Design review of a nanobody against an Actinomadura DUF397 domain-containing protein

A tryptophan on a strand marks the site on this target, a DUF397 domain-containing protein from Actinomadura. Leucines, aspartates and prolines make up much of the rest. All structures and binding outcomes here are computed, and none is measured.

Target sequence: MGRLRIRSLKVGEDAYRWSAGHVHGPDGADCREVVRIARTGHRGRGLQVTFRPGRGLLVNDGYPMHDGLVWRAADDAPLNLHLPSVVRAVLDAAVERGWDTRSDLDLDGWELLDAVVARLPSAP

Starting nanobody: QVQLVESGGGLVQPGGSLRLSCAASGFTISNYGMGWYRQAPGKQRELVARFFSESMTYYADSVKGRFTISGDNAKNTVYLQMNSLKPEDTAVYYCNAFDIAEAAGPNTERYWGQGTQVTVSS

The two are predicted to dock like this:
């Protein structure tokens, strides 16, 4: 895995930096997909939302072409964490759950997912 | 233009096997989430299997152990090997695809083939 690419997101007058992709622990264990969001200039890690694999919970297993893909099979609702609209929905969902945008916070992505999906357009 | 063309359906006896093919054009299957759905008369369409890679697949509980989805990048084709077929597997089978780079939950654009009939009957 290479370095996660840092991108920008503006919400009104507020500026954020974010990245998304596949990460693993120091010994190669604990592979997961993550989204990291912080205010531009924040020195800590800010918000980290983590998606770990599980029963019916699918994540990219290290293939670069599928980087950032998370998928809850029962809903057939795939999400690409590299899409700015998805990242914005993650940000807004975290704020709704009480993130103050200025602290470090770790959230379970699967527990946040329904709130994220509700903020994305859906077919009528 | 994205196009999916299914083939390999037919009439087979219970316990038999069929292999469905989905030939894709207008995109490279390795960049897409490829899948198979089925719809029996009077039933809603249901996901049977999804293929992202050899190590990232999904199967509905009703077909686990009997069906295998696979991809051949050189032929730009996805297959569904169906073994130990049962009468309840009778349906029109549809190939389905979405662009992984554009996946945004329920709003994700999905592409469909025309379908191929599978009938399991004695």
């Amino acid at each position: 895995m290479g370095r996660l690419r840092i991108r920008s997101l503006k919400v009104g007058e507020d500026a954020y930096r974010w990245s998304a992709g596949h990460v693993h622990g120091p010994d190669g264990a604990d592979c997961r997909e993550v989204v990291r969001i912080a205010r531009t200039g924040h020195r800590g890690r800010g918000l980290q939302v983590t998606f770990r694999p599980g029963r019916g919970l699918l994540v990219n297993d290290g293939y670069p072409m599928h980087d950032g893909l998370v998928w809850r099979a029962a809903d057939d609702a795939p999400l690409n964490l590299h899409l700015p609209s998805v990242v914005r929905a993650v940000l807004d969902a975290a704020v709704e759950r009480g993130w103050d945008t200025r602290s470090d916070l770790d959230l379970d992505g699967w527990e946040l997912l329904d709130a994220v999906v509700a903020r994305l357009p859906s077919a009528p | 233009q994205v196009q999916l063309v299914e083939s390999g359906g037919g009439l087979v006896q219970p316990g038999g096997s069929l292999r469905l093919s989905c030939a894709a054009s207008g995109f490279t299957i390795s960049n897409y989430g490829m899948g198979w759905y089925r719809q029996a008369p009077g039933k809603q369409r249901e996901l049977v299997a999804r293929f992202f890679s050899e190590s990232m697949t999904y199967y509905a509980d009703s077909v686990k152990g009997r069906f295998t989805i696979s991809g051949d990048n050189a032929k730009n084709t996805v297959y569904l090997q169906m073994n130990s077929l049962k009468p309840e597997d009778t349906a029109v089978y549809y190939c389905n695809a979405f662009d992984i780079a554009e996946a945004a939950g329920p709003n994700t654009e999905r592409y469909w083939g025309q379908g191929t009939q599978v009938t399991v009957s004695s």

Numbering is sequential along each chain and follows no antibody scheme. In the starting model, binder Leu47, Arg50, Phe52 and Tyr58 surround target Trp71, while binder Tyr37, Arg50 and Arg110 make polar contacts with target Asp76. CDR3 pairs its backbone with the target strand at Pro78 and Asn80, then reaches target Val117 and Pro121. Each mutant is compared with the baseline, the best design so far, beginning with this one.

1. The call for p.Arg50Asn + p.Phe52His + p.Arg110Asn is that predicted binding is sharply down. In the baseline, both arginines form salt bridges with target Asp76, and Phe52 in CDR2 lies against target Leu69 and Trp71. The mutant cannot be placed reliably. Removing the positive charges while making the ring smaller and more polar plausibly weakens charge pairing and hydrophobic packing together.

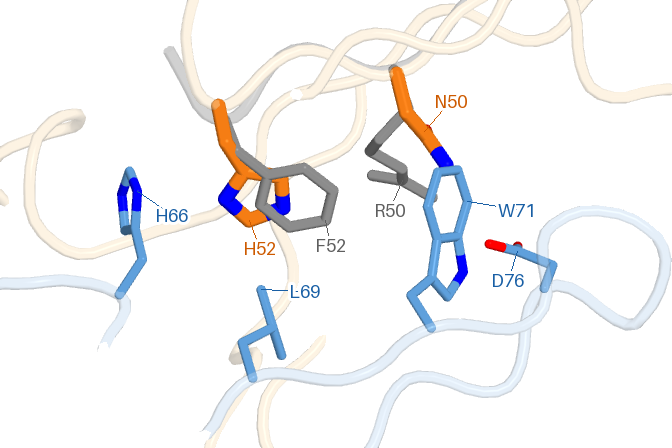
Binder p.Phe52His + p.Arg50Asn laid onto the baseline pose, with old side chains gray, new ones orange, and target His66, Leu69, Trp71 and Asp76 blue. In every panel, a dashed line is a polar contact in that particular model; only those that persist from model to model count as bonds in the text.

2. Applied to the baseline, p.Asn31Asp + p.Ala104Lys strongly disfavors predicted binding. Asn31 in CDR1 only grazes target Met65, and Ala104 in CDR3 sits lightly against target Pro78, Leu79, Leu83, Val86 and Leu120. No dependable pose emerges. A long, charged lysine probably suits that nonpolar hollow poorly, though the aspartate may contribute.

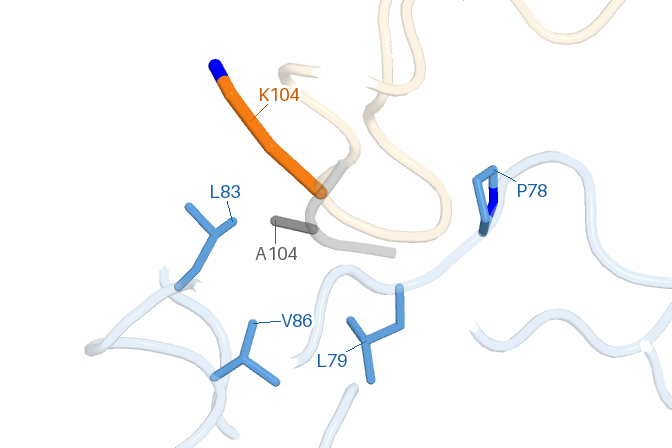
Binder p.Ala104Lys with target Pro78, Leu79, Leu83 and Val86.

3. For p.Phe52Tyr + p.Ala101Val, the direction of computed binding is steeply downward. Beforehand, binder Phe52 covers target Leu69 and Trp71, and the backbone of Ala101 in CDR3 hydrogen-bonds to target Asn80. The new arrangement is uncertain. A hydroxyl may be costly to bury, or the branched valine may disturb the loop.

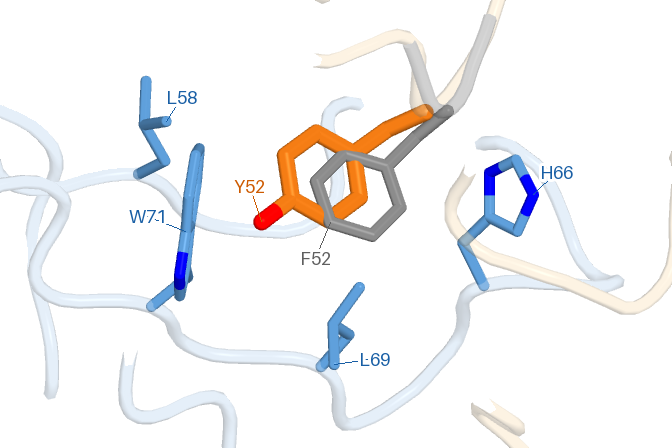
Binder p.Phe52Tyr laid onto the baseline pose, with target Leu58, His66, Leu69 and Trp71.

4. Comparing p.Phe52Glu + p.Glu102Arg + p.Ala103Thr with the baseline, the predicted advantage goes heavily to the baseline. There, binder Glu102 brushes target Leu83, and binder Ala103 rests on target Pro78 and Leu79. Putting a carboxylate where the Phe52 ring meets hydrophobic residues is a likely liability, but the mutant has no trustworthy pose and its replacements cannot be separated.

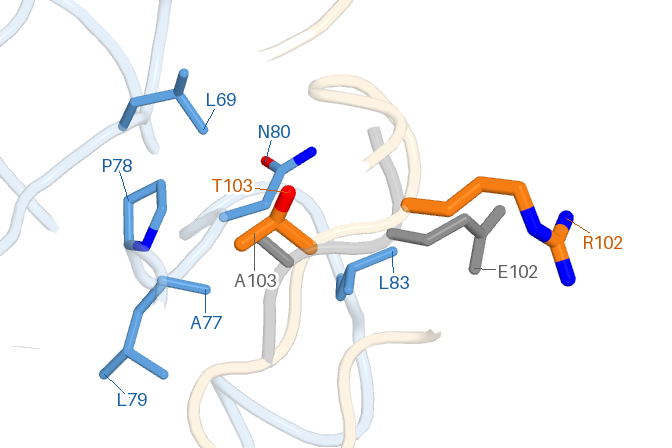
Binder p.Ala103Thr + p.Glu102Arg with target Leu69, Ala77, Pro78, Leu79, Asn80 and Leu83.

5. Where p.Glu54Tyr + p.Ile100Leu + p.Asn107Ser is made, predicted affinity climbs. In CDR2, Tyr54 meets the ring of target Tyr63, whereas the glutamate has no steady partner. In CDR3, Leu100 keeps target Leu69 and the backbone bond to target Asn80 but releases target His66. Ser107 turns simple packing against target Pro121 into main-chain and side-chain hydrogen bonds. These gains appear to outweigh lost contacts from binder Tyr37, Leu47 and Met56 to target Asp76, Trp71 and Val59, respectively. All three replacements enter the baseline.

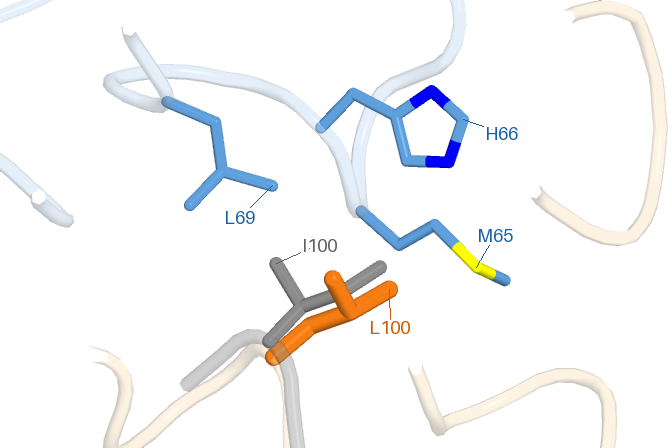
Binder p.Ile100Leu with target Met65, His66 and Leu69.

6. The call for p.Phe52Lys + p.Ala101His is that modelled binding is far down. Binder Phe52 leans on target Trp71 in this baseline, while binder Ala101 just reaches target Asn80 and Leu83. The mutant finds no convincing position. A flexible, charged lysine is probably a poor substitute for a flat ring, and histidine may crowd the loop.

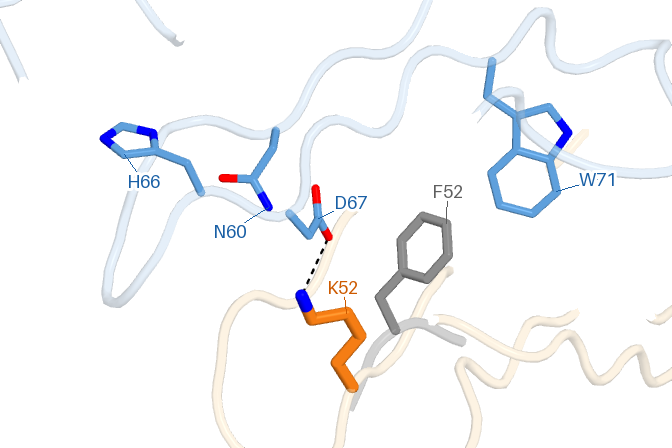
Binder p.Phe52Lys with target Asn60, His66, Asp67 and Trp71.

7. Applied to the baseline, p.Ala103Pro + p.Arg110Thr is predicted to disfavor binding greatly. Binder Ala103 shares a main-chain hydrogen bond with target Asn80, and Arg110 in CDR3 bonds to the backbone of target Asp76. With no reliable structure, the explanation is tentative: proline restricts the loop and lacks an amide hydrogen, while threonine lacks arginine's reach and charge.

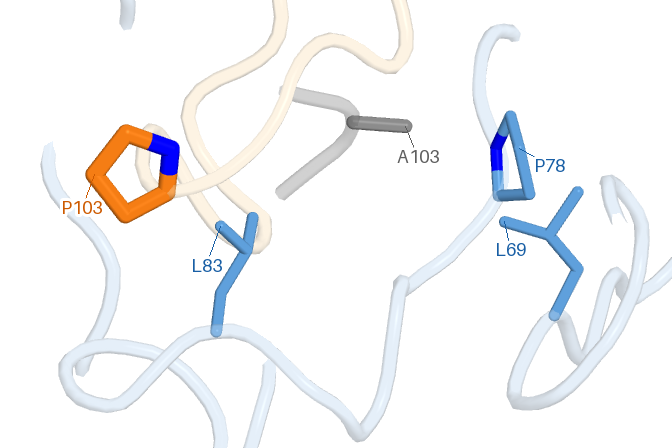
Binder p.Ala103Pro laid onto the baseline pose, with target Leu69, Pro78 and Leu83.

8. For p.Tyr54Phe + p.Glu102Trp + p.Glu109Trp, expected binding heads sharply downward. Binder Tyr54 contacts target Tyr63, and the CDR3 glutamates only skim target Leu83 and Ala123. Phenylalanine retains the ring, so the bulky tryptophans may be the trouble. The mutant's placement is unresolved, however, and such light contacts do not explain so large a drop.

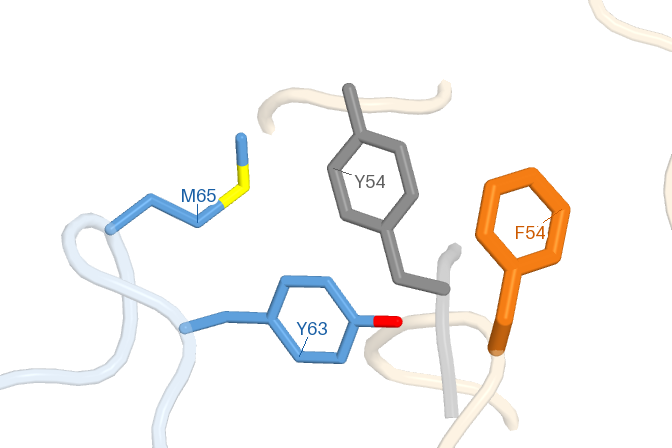
Binder p.Tyr54Phe laid onto the baseline pose, with target Tyr63 and Met65.

9. Between p.Ser55Pro + p.Leu100Glu and the baseline, the baseline has a large predicted advantage. Ser55 in CDR2 hydrogen-bonds to target Asp61, and binder Leu100 sits against target Leu69. Proline removes the hydroxyl donor, and glutamate brings charge to a nonpolar contact. Either could account for the lack of a credible pose.

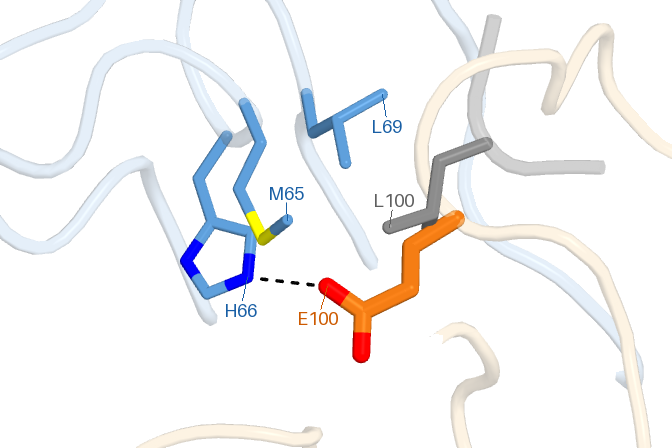
Binder p.Leu100Glu with target Met65, His66 and Leu69.

10. Where p.Arg50Val + p.Ala103Tyr is made, computed affinity is roughly preserved. Binder Val50 stays on target Trp71 without arginine's bonds to the backbone of target Ala73 and Asp75. Binder Tyr103 spreads across target Leu69, Pro78, Leu79 and Asn80 but gives up the main-chain bond to Asn80. Framework Tyr37 and Leu47 regain target Asp76 and Trp71, while binder Leu100 loses its contacts and binder Ser107 its side-chain bond. Gains and losses seem to cancel, and neither replacement is kept.

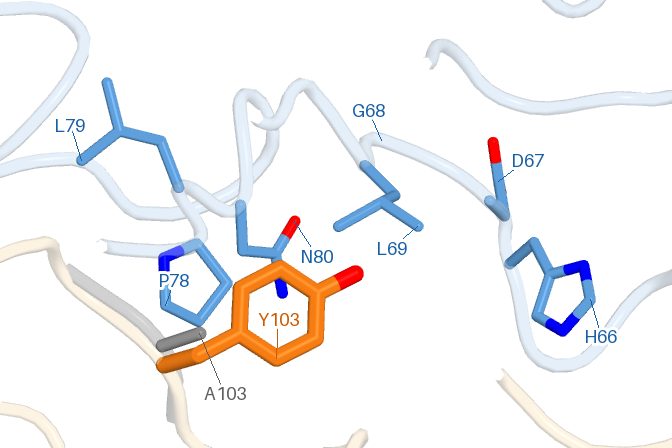
Binder p.Ala103Tyr with target His66, Asp67, Gly68, Leu69, Pro78, Leu79 and Asn80.

11. The call for p.Leu100Glu + p.Ser107Ala is that predicted binding is down by a wide margin. Alanine lacks the hydroxyl with which binder Ser107 holds the backbone of target Pro121, and glutamate again replaces the leucine beside target Leu69. No firm pose results. The parallel with mutant 9 casts suspicion on the glutamate, although it is not tested alone.

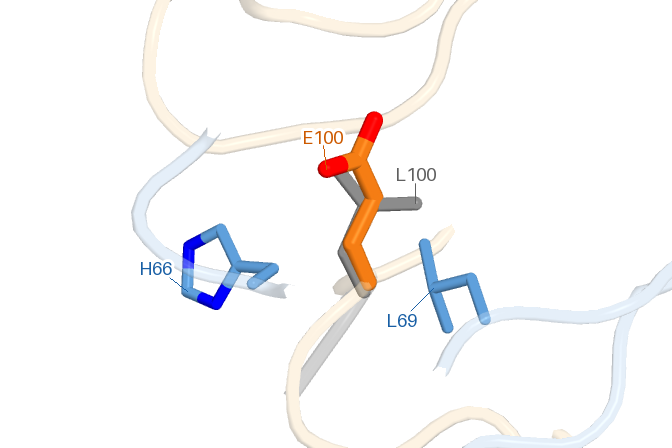
Binder p.Leu100Glu with target His66 and Leu69.

12. Applied to the baseline, p.Gly105Ala + p.Ser107Arg heavily disfavors modelled binding. These CDR3 residues make main-chain hydrogen bonds with target Pro78 and Pro121, respectively. The mutant's contacts cannot be assigned. The strand pairing may depend on glycine's small size or backbone freedom, and arginine may be too long to reproduce serine's close hydrogen bond.

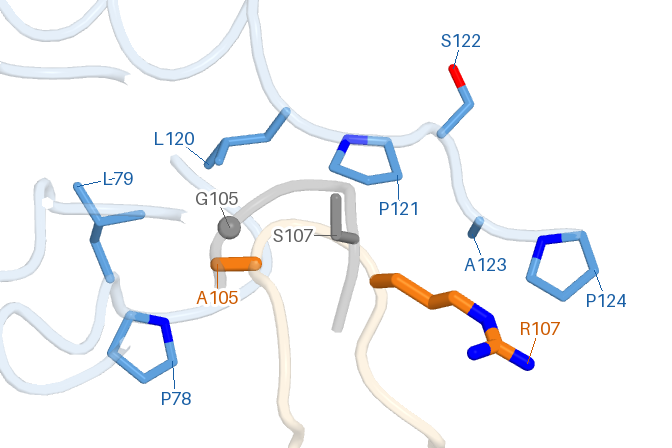
Binder p.Ser107Arg + p.Gly105Ala with target Pro78, Leu79, Leu120, Pro121, Ser122, Ala123 and Pro124.

13. For p.Tyr54Trp + p.Pro106Lys + p.Thr108Ile, predicted binding moves far downward. In the baseline, Pro106 of CDR3 nestles against Val117 and Leu120 of the target, while binder Tyr54 and Thr108 meet target Tyr63 and Ala77. Lysine would replace a rigid, nonpolar contact with a mobile charge. That is one possible cause in a mutant with no settled pose.

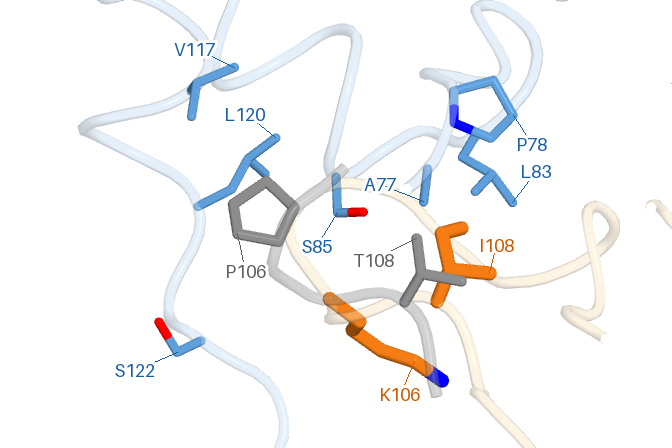
Binder p.Pro106Lys + p.Thr108Ile laid onto the baseline pose, with target Ala77, Pro78, Leu83, Ser85, Val117, Leu120 and Ser122.

14. Setting p.Arg50Phe + p.Phe98Tyr + p.Ser107Thr against the baseline gives the computed advantage to the baseline. Binder Phe50 keeps target Trp71 but cannot make arginine's hydrogen bonds, and Tyr98 in CDR3 keeps target Pro78. Binder Thr107 touches target Pro121 and Ser122 without serine's hydrogen bonds, and neighboring Pro106 loses its backbone bond to target Ala123. Renewed contacts from binder Tyr37 to target Asp76 and binder Met56 to target Val59 apparently do not compensate.

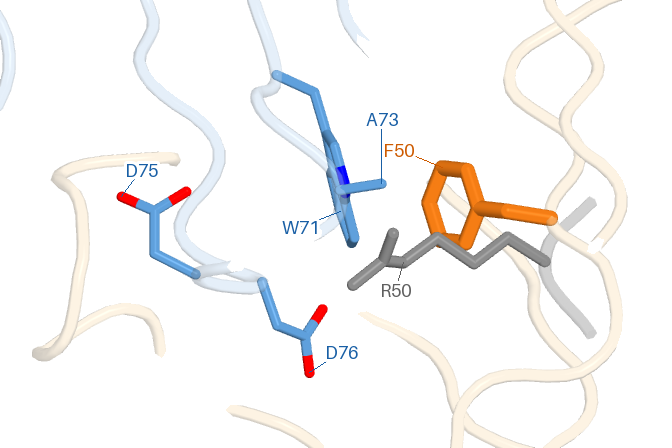
Binder p.Arg50Phe with target Trp71, Ala73, Asp75 and Asp76.

15. Where p.Met56Ala + p.Pro106Gly is made, expected affinity falls steeply. Met56 in CDR2 lies on target Leu58, and binder Pro106 on target Val117 and Leu120. Both replacements remove nonpolar surface, and glycine also loosens the loop, which may be why no well-defined complex appears.

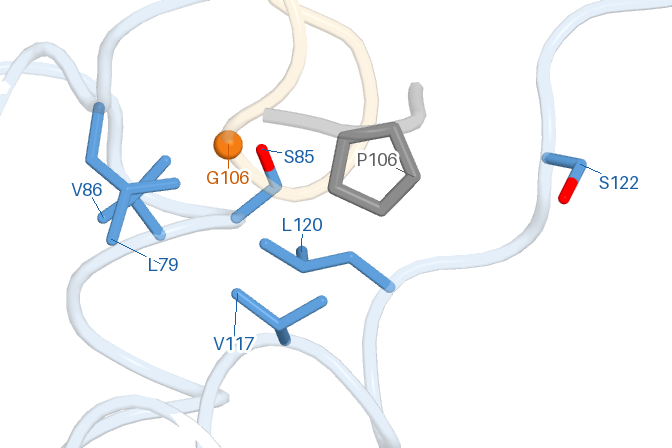
Binder p.Pro106Gly laid onto the baseline pose, with target Leu79, Ser85, Val86, Val117, Leu120 and Ser122.

16. The call for p.Arg50Ile + p.Tyr58Phe is that predicted binding is up. In CDR2, Ile50 gives up the hydrogen bonds to target Ala73 and Asp75 but contacts target Leu58 as well as Trp71. Binder Phe58 keeps target Ala73 and adds target Arg55, Gly56 and Leu58. Binder Tyr37 recovers target Asp76, and binder Asp61 forms a salt bridge with target Arg55, though binder Met56 and Pro106 shed some contacts. Less polar side chains seem to suit this hydrophobic patch, and the pair joins the baseline with shared credit.

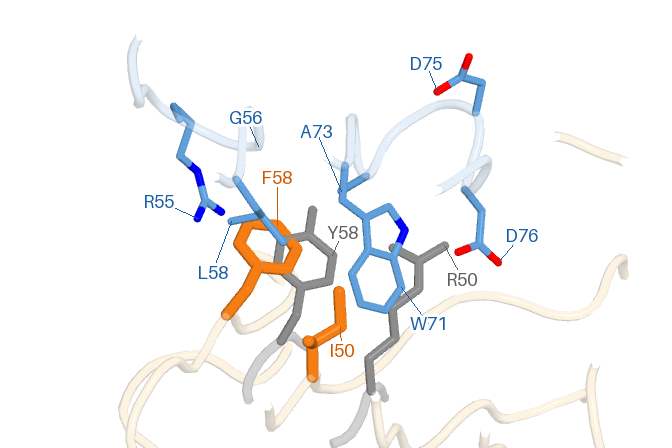
Binder p.Arg50Ile + p.Tyr58Phe with target Arg55, Gly56, Leu58, Trp71, Ala73, Asp75 and Asp76.

17. Applied to the baseline, p.Gly105Val + p.Thr108Gly strongly disfavors computed binding. Binder Gly105 pairs its backbone with target Pro78, which binder Thr108 only brushes. The new pose is indeterminate. As in mutant 12, a side chain at position 105 may obstruct the pairing, although extra flexibility at 108 could also matter.

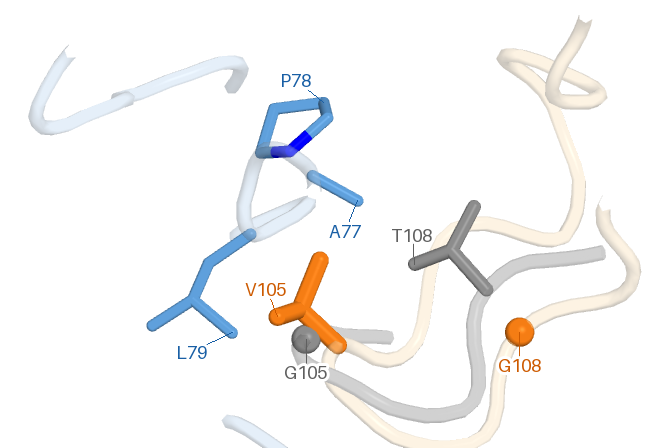
Binder p.Gly105Val + p.Thr108Gly with target Ala77, Pro78 and Leu79.

18. For p.Thr57Ser + p.Glu109Lys, the direction of predicted binding is upward. Neither original residue has a steady target contact. Ser57 in CDR2 now grazes target Leu58, and Lys109 in CDR3 still has no partner, so direct contacts do not explain the gain. Elsewhere, binder Leu47 regains target Trp71, and binder Phe52 and Ser55 hydrogen-bond to target His66 and Asp61, while binder Phe58, Phe98 and Pro106 lose some packing. The effect may be indirect. Both replacements are kept.

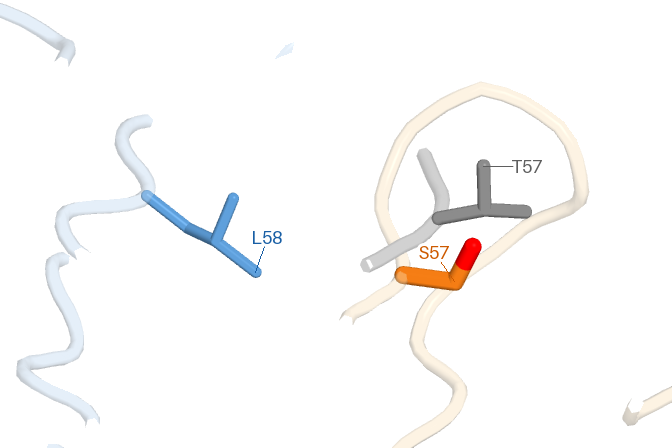
Binder p.Thr57Ser with target Leu58.

The best design overall is mutant 18, which carries p.Arg50Ile + p.Glu54Tyr + p.Thr57Ser + p.Tyr58Phe + p.Ile100Leu + p.Asn107Ser + p.Glu109Lys. Its predicted binding is far better than that of the start, and its interface is modelled with confidence.

Final nanobody: QVQLVESGGGLVQPGGSLRLSCAASGFTISNYGMGWYRQAPGKQRELVAIFFSYSMSFYADSVKGRFTISGDNAKNTVYLQMNSLKPEDTAVYYCNAFDLAEAAGPSTKRYWGQGTQVTVSS

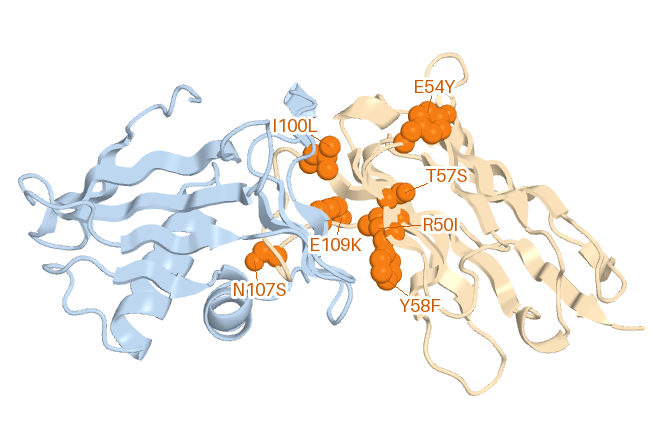
The whole final complex, with the target pale blue, the binder pale orange, and side chains that differ from the start shown as orange spheres.

The predictions favor a hydrophobic cover over target Trp71, Leu58 and Leu69, supplied by binder Leu47, Ile50, Phe52, Met56 and Phe58. A branched aliphatic residue suits binder position 50, where the starting salt bridge appears dispensable. Phenylalanine is the safest choice at 52, since every mutant replacing it fares far worse. Polar contacts border this patch, with binder Ser53 and Ser55 serving target Asp61, and binder Tyr37 and Arg110 serving target Asp76. Binder Tyr54 is retained, but its contact with target Tyr63 is not a feature of the final interface.

In CDR3, the predictions favor backbone pairing from Ala103 and Gly105 to target Asn80 and Pro78. They also favor an aromatic ring at 98, an aliphatic side chain at 100, proline at 106 against target Val117 and Leu120, and serine at 107 to bond with target Pro121. Position 103 can accommodate tyrosine, at least alongside Val50, without a net gain.

The models argue against charge at binder positions 52, 100, 104 and 106, side chains at 105, proline at 55 or 103, and shortening Met56 or Arg110. Every mutant combines replacements, so each of these preferences remains an inference until it is tested alone.